Scientist: The target is MoaD, a molybdenum cofactor biosynthesis protein from Betaproteobacteria: MLQIHYMAKLREELDVSNERIDWAGGTVDELLNVLRGRGEPWQSTLSPANVYKVAVNQEIVHDFQAQVAPDAEVAILPPVTGG

The starting design is an 84-residue minibinder: SEQAEIEYANKFEVKLQAQYILEEAKEEGIPLEEAKQMVKNYLRAFVKKNGISDKQRKKLVKVAKARIAKHEKKLAAEALAANQ

Folding the sequences together gives this model.
Amino acid sequence: MLQIHYMAKLREELDVSNERIDWAGGTVDELLNVLRGRGEPWQSTLSPANVYKVAVNQEIVHDFQAQVAPDAEVAILPPVTGG
Amino acid sequence: SEQAEIEYANKFEVKLQAQYILEEAKEEGIPLEEAKQMVKNYLRAFVKKNGISDKQRKKLVKVAKARIAKHEKKLAAEALAANQ
Repeated sequence: MLQIHYMAKLREELDVSNERIDWAGGTVDELLNVLRGRGEPWQSTLSPANVYKVAVNQEIVHDFQAQVAPDAEVAILPPVTGG
Repeated sequence: SEQAEIEYANKFEVKLQAQYILEEAKEEGIPLEEAKQMVKNYLRAFVKKNGISDKQRKKLVKVAKARIAKHEKKLAAEALAANQ
């Protein structure tokens, strides 16, 4: 099963910190669209403006066409305001 | 246990956010010492917001320092390659 962590404000907006889902594999973009397809609040909270980085297996990916294995660990990070 | 899960999640988030801050600072041309201060400021706010114990805070400091050290090693390697 795929594990997903929602970081910072995403955790608060979705009222969930992490979850495990059945995932057959696919790209980062495809995964985000599956989550957005749940409707609100996922569609708004995970809109492209609110997703700055995605990490797969504790490494930030720069290409959202990168493959996400069925048993990967994913983290979704919103933009961070500097200090 | 629930406490262990929370501590894991805190370390994971600090690790990724520190990496993110350092990468963004580099892309924006922010000097490394300023970027390190941004990581320290982030961690201070994270500790306050989440009510982190002193014991966990020390562990999170180690996580952030490890990210900074990894980033410094990457910058040194890039500087060496650029001198070709």

How does it sit on the target?

Colleague: It has no reliable placement, so its contacts can't be assigned. Every structure and binding change here is a computed prediction, not a measurement. Each step changes the binder and is compared with the baseline, the best design so far.

Scientist: What does E13->L do, in the binder's first helix?

Colleague: It replaces a glutamate of unknown contacts with a hydrophobic side chain, and is predicted to be deleterious. The variant has no dependable pose either, so there is no structural explanation.

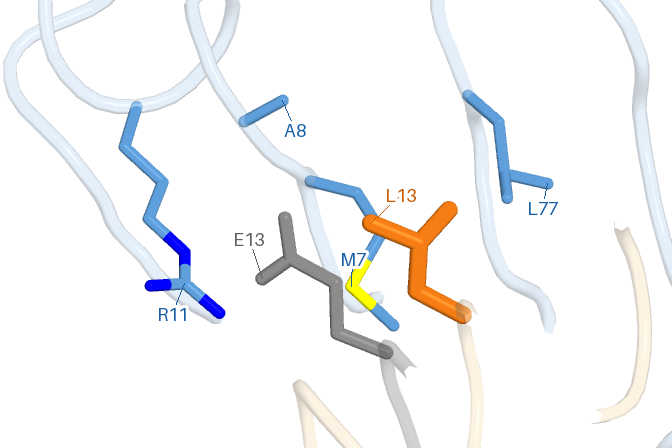
E13->L is shown with the old side chain in gray, the new one in orange, and target M7, A8, R11 and L77 in blue. Each close-up shows one of several predicted models, with close polar atoms joined by dashes; the discussion ignores those that don't recur across predictions.

Scientist: And Q17->W, a turn further along?

Colleague: Trading this glutamine for a large aromatic is predicted to be neutral. The binder remains unplaced, and the change is not kept.

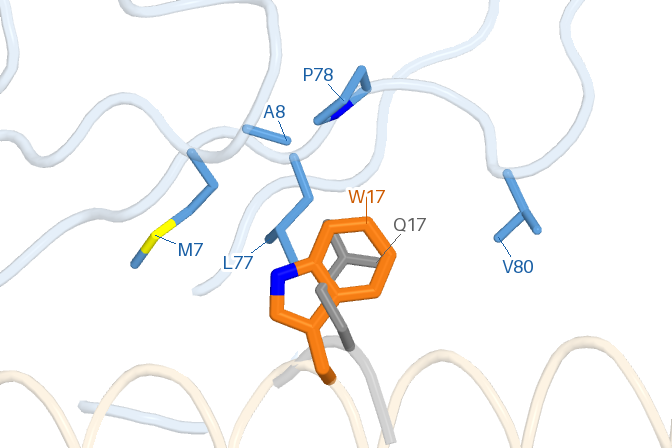
Q17->W is shown with target M7, A8, L77, P78 and V80.

Scientist: What about E13->M?

Colleague: Methionine is more flexible than leucine and also uncharged. It is predicted to be deleterious, again without a settled pose. Losing the charge may be the shared problem.

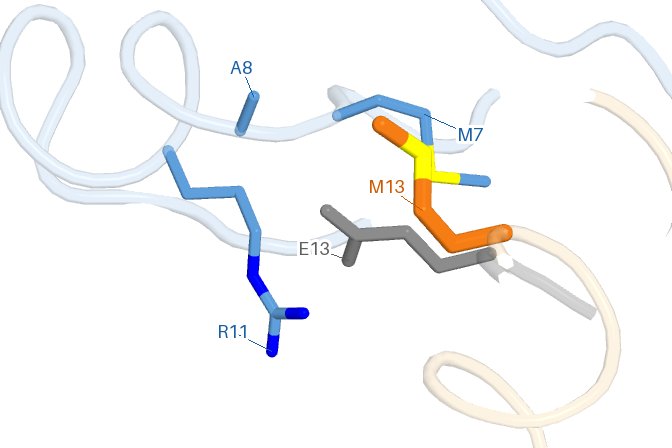
E13->M appears beside target M7, A8 and R11.

Scientist: How does E24->M fare, later in the first helix?

Colleague: Removing this negative charge is predicted to be neutral. Neither version gives contacts to interpret, and the baseline stands.

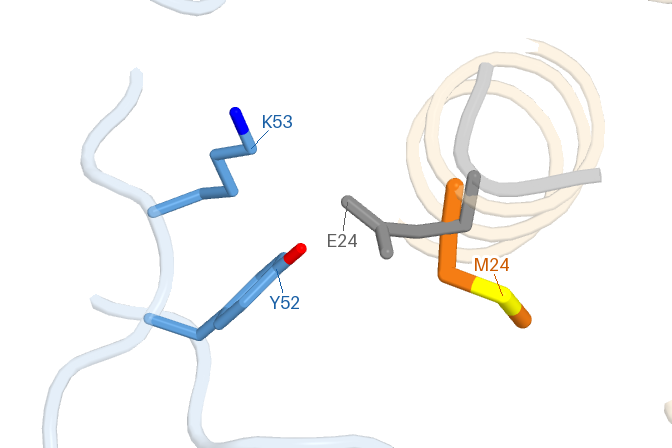
E24->M is drawn with target Y52 and K53.

Scientist: And E13->T?

Colleague: Threonine is short, polar and uncharged, and the step is predicted to be deleterious. Placement stays uncertain, but polarity alone seems no substitute for glutamate.

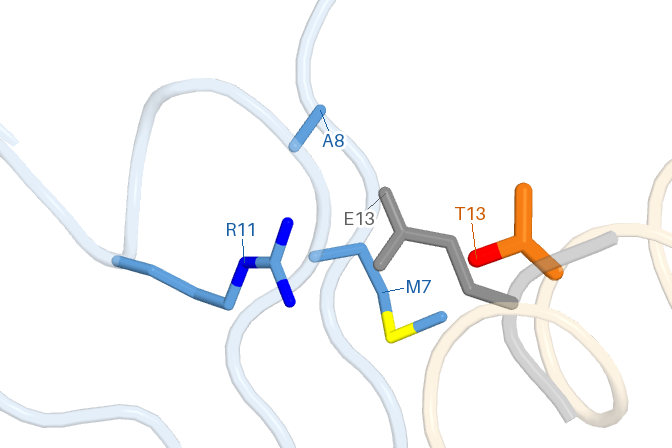
E13->T is shown with target M7, A8 and R11.

Scientist: What happens with Y8->H + E24->M?

Colleague: This pairs the methionine with a smaller, more polar ring early in the first helix. Together they are predicted to be deleterious, with no clear pose. Since E24->M alone is neutral, losing the tyrosine is the likelier cause.

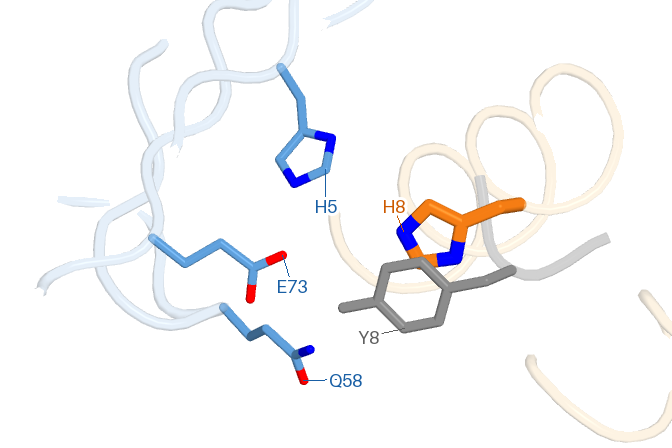
The Y8->H change appears with target H5, Q58 and E73.

Scientist: And F12->S + L16->V?

Colleague: Both shrink hydrophobic side chains on one face of the first helix. The pair is predicted to be deleterious. The binder is still unplaced, and the two effects can't be separated.

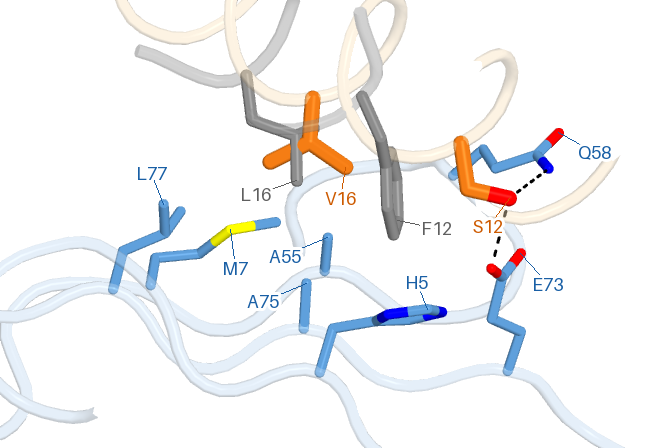
F12->S + L16->V is shown with target H5, M7, A55, Q58, E73, A75 and L77.

Scientist: What about F12->L by itself?

Colleague: The phenylalanine, with no assignable contacts, gives way to a smaller side chain that is still hydrophobic. This is predicted to be strongly beneficial. The binder now has a defined pose, with L12 resting against target H5, M7 and Q58. Leucine probably fits this patch of strand and loop better than a broad, rigid ring. The variant becomes the baseline.

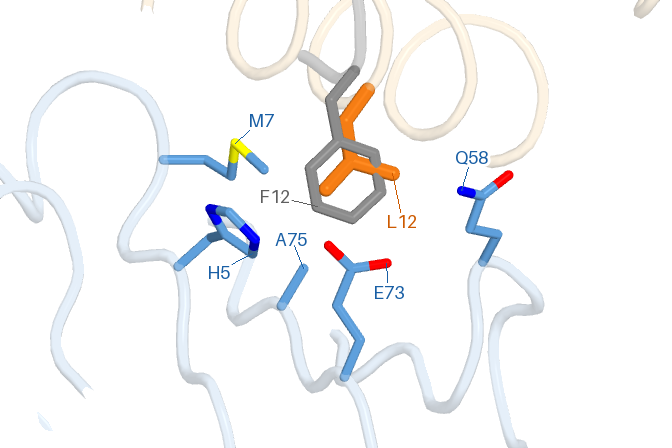
F12->L is drawn among target H5, M7, Q58, E73 and A75.

Scientist: On that baseline, what does E13->D do?

Colleague: Binder E13 lies against target M7, hydrogen bonds to the backbone of A8 and forms a salt bridge with R11. Shortening it is predicted to be deleterious. Aspartate keeps the M7 and R11 contacts but loses the backbone bond, suggesting that reach matters as well as charge. Elsewhere, binder Q19 gains a hydrogen bond to target E59 and binder Y20 meets target I60, apparently without compensating.

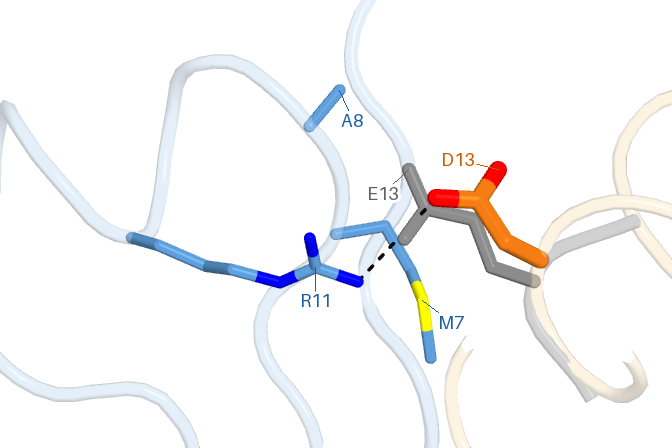
E13->D appears beside target M7, A8 and R11.

Scientist: And N50->D, in the second helix?

Colleague: Binder N50 only grazes target R11. Making it acidic is predicted to be deleterious. The aspartate holds no lasting contact, even with that arginine, and the contacts don't explain the loss.

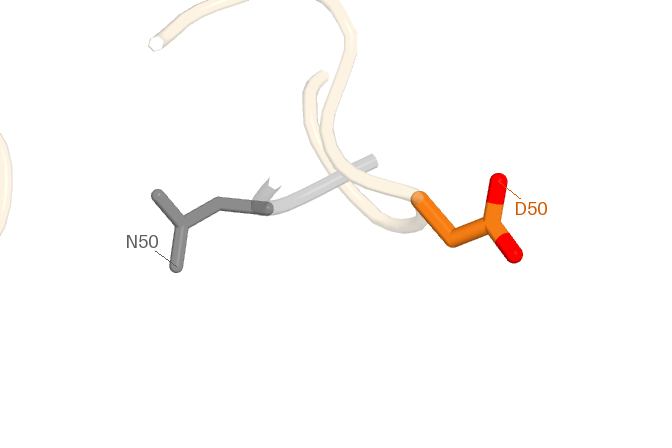
N50->D is shown with the old binder laid onto the new pose and no target residue close enough to draw.

Scientist: What about Y8->V + E13->F?

Colleague: Binder Y8 hydrogen bonds to target Q58 and E73 and leans on E73, while binder E13 holds target M7, A8 and R11. Replacing both is predicted to be strongly deleterious, and the pose becomes unreliable again. Neither new side chain can supply those polar bonds, which is a plausible cause, though each one's share is unknown.

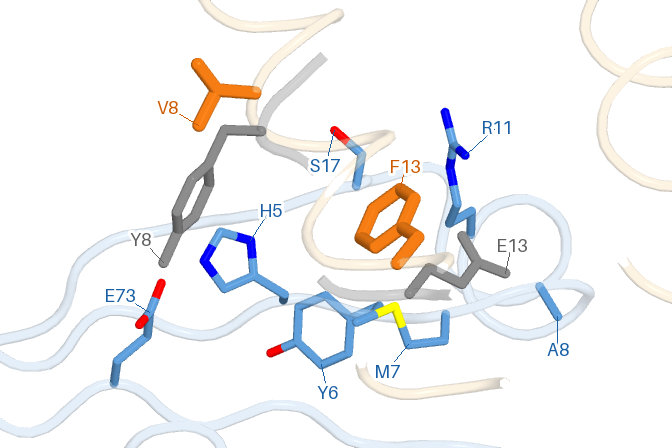
Y8->V + E13->F is shown with target residues including H5, M7, A8, R11 and E73.

Scientist: How does K70->Y fare, in the third helix?

Colleague: Binder K70 forms a salt bridge with target E59. The change is predicted to be neutral, although tyrosine finds no stable partner. That bridge seems to contribute little, as is common for ion pairs involving flexible lysines. The baseline keeps K70.

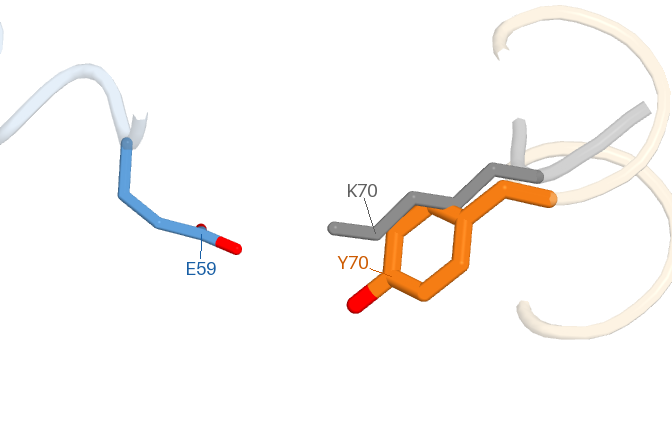
K70->Y is drawn with target E59.

Scientist: And A45->L, in the second helix?

Colleague: Binder A45 just brushes G83, at the target's C-terminus. Enlarging it is predicted to be neutral. Leucine makes no persistent contact, so the extra hydrophobic surface probably goes unused. Alanine stays.

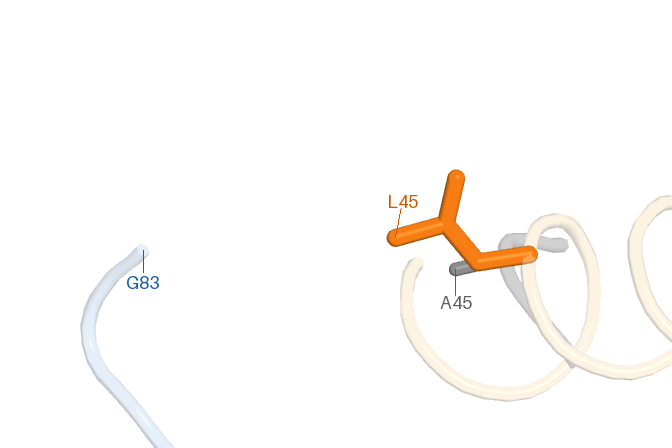
A45->L appears with target G83.

Scientist: Back in the first helix, what does K15->A do?

Colleague: Binder K15 hydrogen bonds to target Q58. Trimming it is predicted to be deleterious. Alanine has no polar group in its side chain and no longer engages the target, so the missing bond is the likely cost.

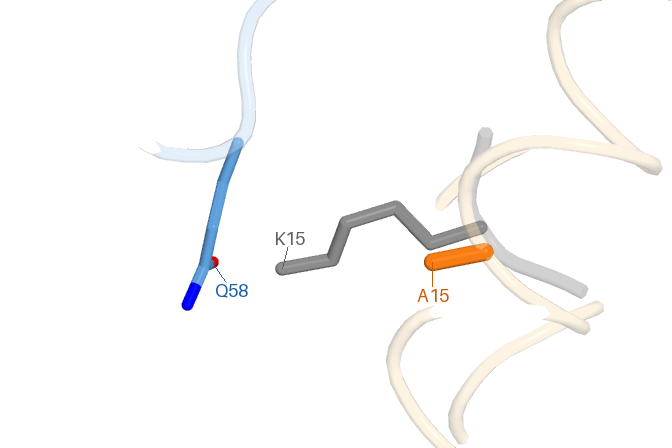
K15->A is shown beside target Q58.

Scientist: What about Q17->Y?

Colleague: Binder Q17 lies against target L77 and V80. Tyrosine here is predicted to be strongly beneficial, and is carried forward. It keeps those contacts, extends to target M7 and A8, and hydrogen bonds to the backbone of target P78. Binder Y20 also comes to rest on target L77. The ring probably covers this hydrophobic surface better than an amide, while its hydroxyl finds a polar partner. Tryptophan's neutral result comes from the unplaced starting design, so the two rings aren't directly comparable.

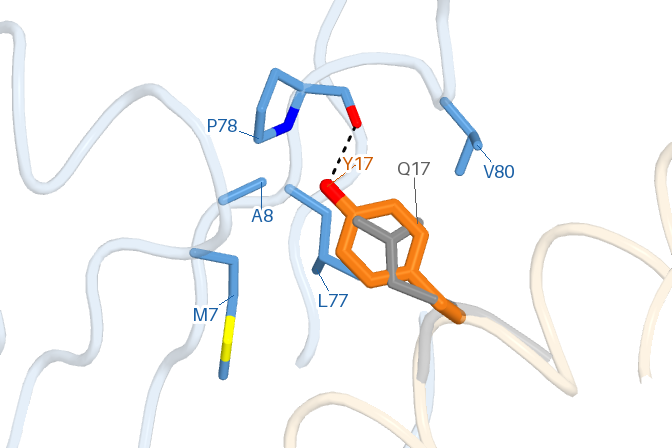
Q17->Y is drawn among target M7, A8, L77, P78 and V80.

Scientist: And E13->K + Q19->I, both in the first helix?

Colleague: Binder E13 still holds target M7, A8 and R11, and binder Q19 touches target I60. The pair is predicted to be strongly deleterious. I19 retains the I60 contact and K13 retains M7, but the backbone bond is gone, and a positive charge now sits near target R11. Binder Y17 also loses target A8, and binder R67 loses its salt bridge to target E59, while binder E24 picks up target K53. Charge repulsion is a likely cause, consistent with the other replacements of E13, but Q19->I may contribute.

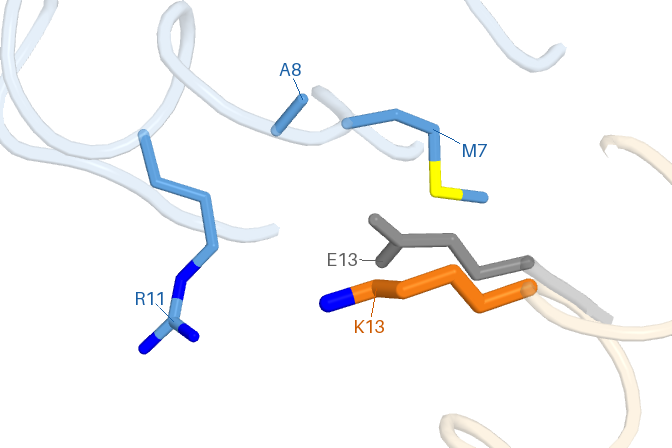
The E13->K change appears with target M7, A8 and R11.

Scientist: What happens with K15->N + Y20->W, along the same helix?

Colleague: Binder K15 bonds to target Q58, and binder Y20 rests on target K53, L77 and P79. This step is predicted to be beneficial, and both changes enter the baseline. Asparagine preserves the Q58 hydrogen bond, unlike alanine. Tryptophan keeps the tyrosine's partners and adds target I60 and P78, while binder Q19 gains a hydrogen bond to the I60 backbone. Broader packing by the larger ring may explain the gain, but neither change is tested alone.

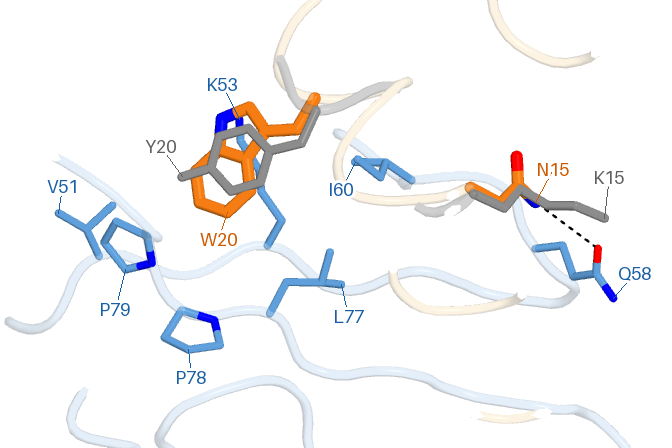
K15->N + Y20->W is shown with target V51, K53, Q58, I60, L77, P78 and P79.

Scientist: And L12->Y?

Colleague: Binder L12 sits against target H5, M7 and Q58. Tyrosine is predicted to be strongly deleterious, even though it keeps those partners and also reaches target E73 and A75. The contacts alone don't explain that. Taken with phenylalanine, it suggests that an aromatic ring is too bulky for this spot.

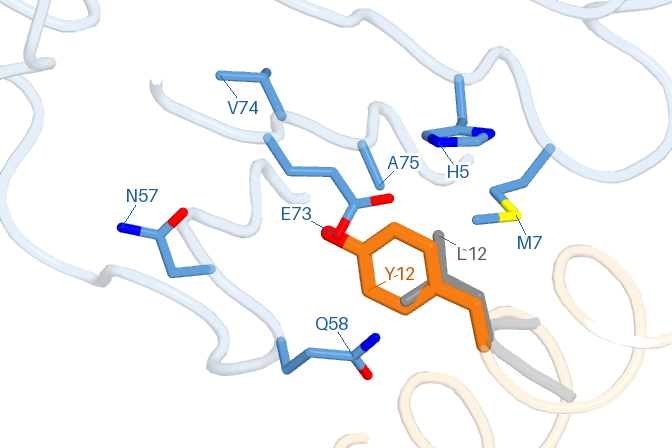
L12->Y is drawn with target residues including H5, M7, Q58, E73 and A75.

Scientist: Which design ranks best overall?

Colleague: The one carrying F12->L + K15->N + Q17->Y + Y20->W, which has a confidently modelled interface and is predicted to bind far better than the start: SEQAEIEYANKLEVNLYAQWILEEAKEEGIPLEEAKQMVKNYLRAFVKKNGISDKQRKKLVKVAKARIAKHEKKLAAEALAANQ

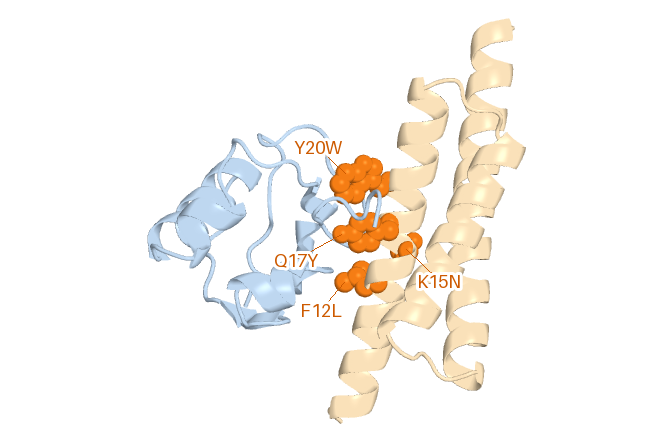
The whole final complex is shown with the target in pale blue, the binder in pale orange, and side chains that differ from the start as orange spheres.

Scientist: So what does this target want from a binder?

Colleague: The predictions favor a helix that covers the hydrophobic surface around target M7, A55, L77 and V80 and meets the polar groups beside it. On the binder, that means a medium-sized aliphatic residue, leucine, at position 12, next to L16, which lies on target A55, Q58 and L77. Aromatics suit positions 17 and 20, with tyrosine bonding to the backbone of target P78 and tryptophan spanning target K53, I60 and L77 through P79.

Among the binder's polar contacts, the predictions favor glutamate at 13, with the charge for target R11 and the reach for the A8 backbone. They also favor a hydrogen-bonding side chain at 15 for target Q58, and probably tyrosine at 8 for target Q58 and E73. Binder Q19, E23, Y42, R67 and K70 complete the modelled interface, though K70 appears dispensable and the others are not tested individually.

What the predictions disfavor is an aromatic at binder position 12, a shortened, uncharged or positive residue at 13, a side chain at 15 that cannot hydrogen bond, and aspartate at 50.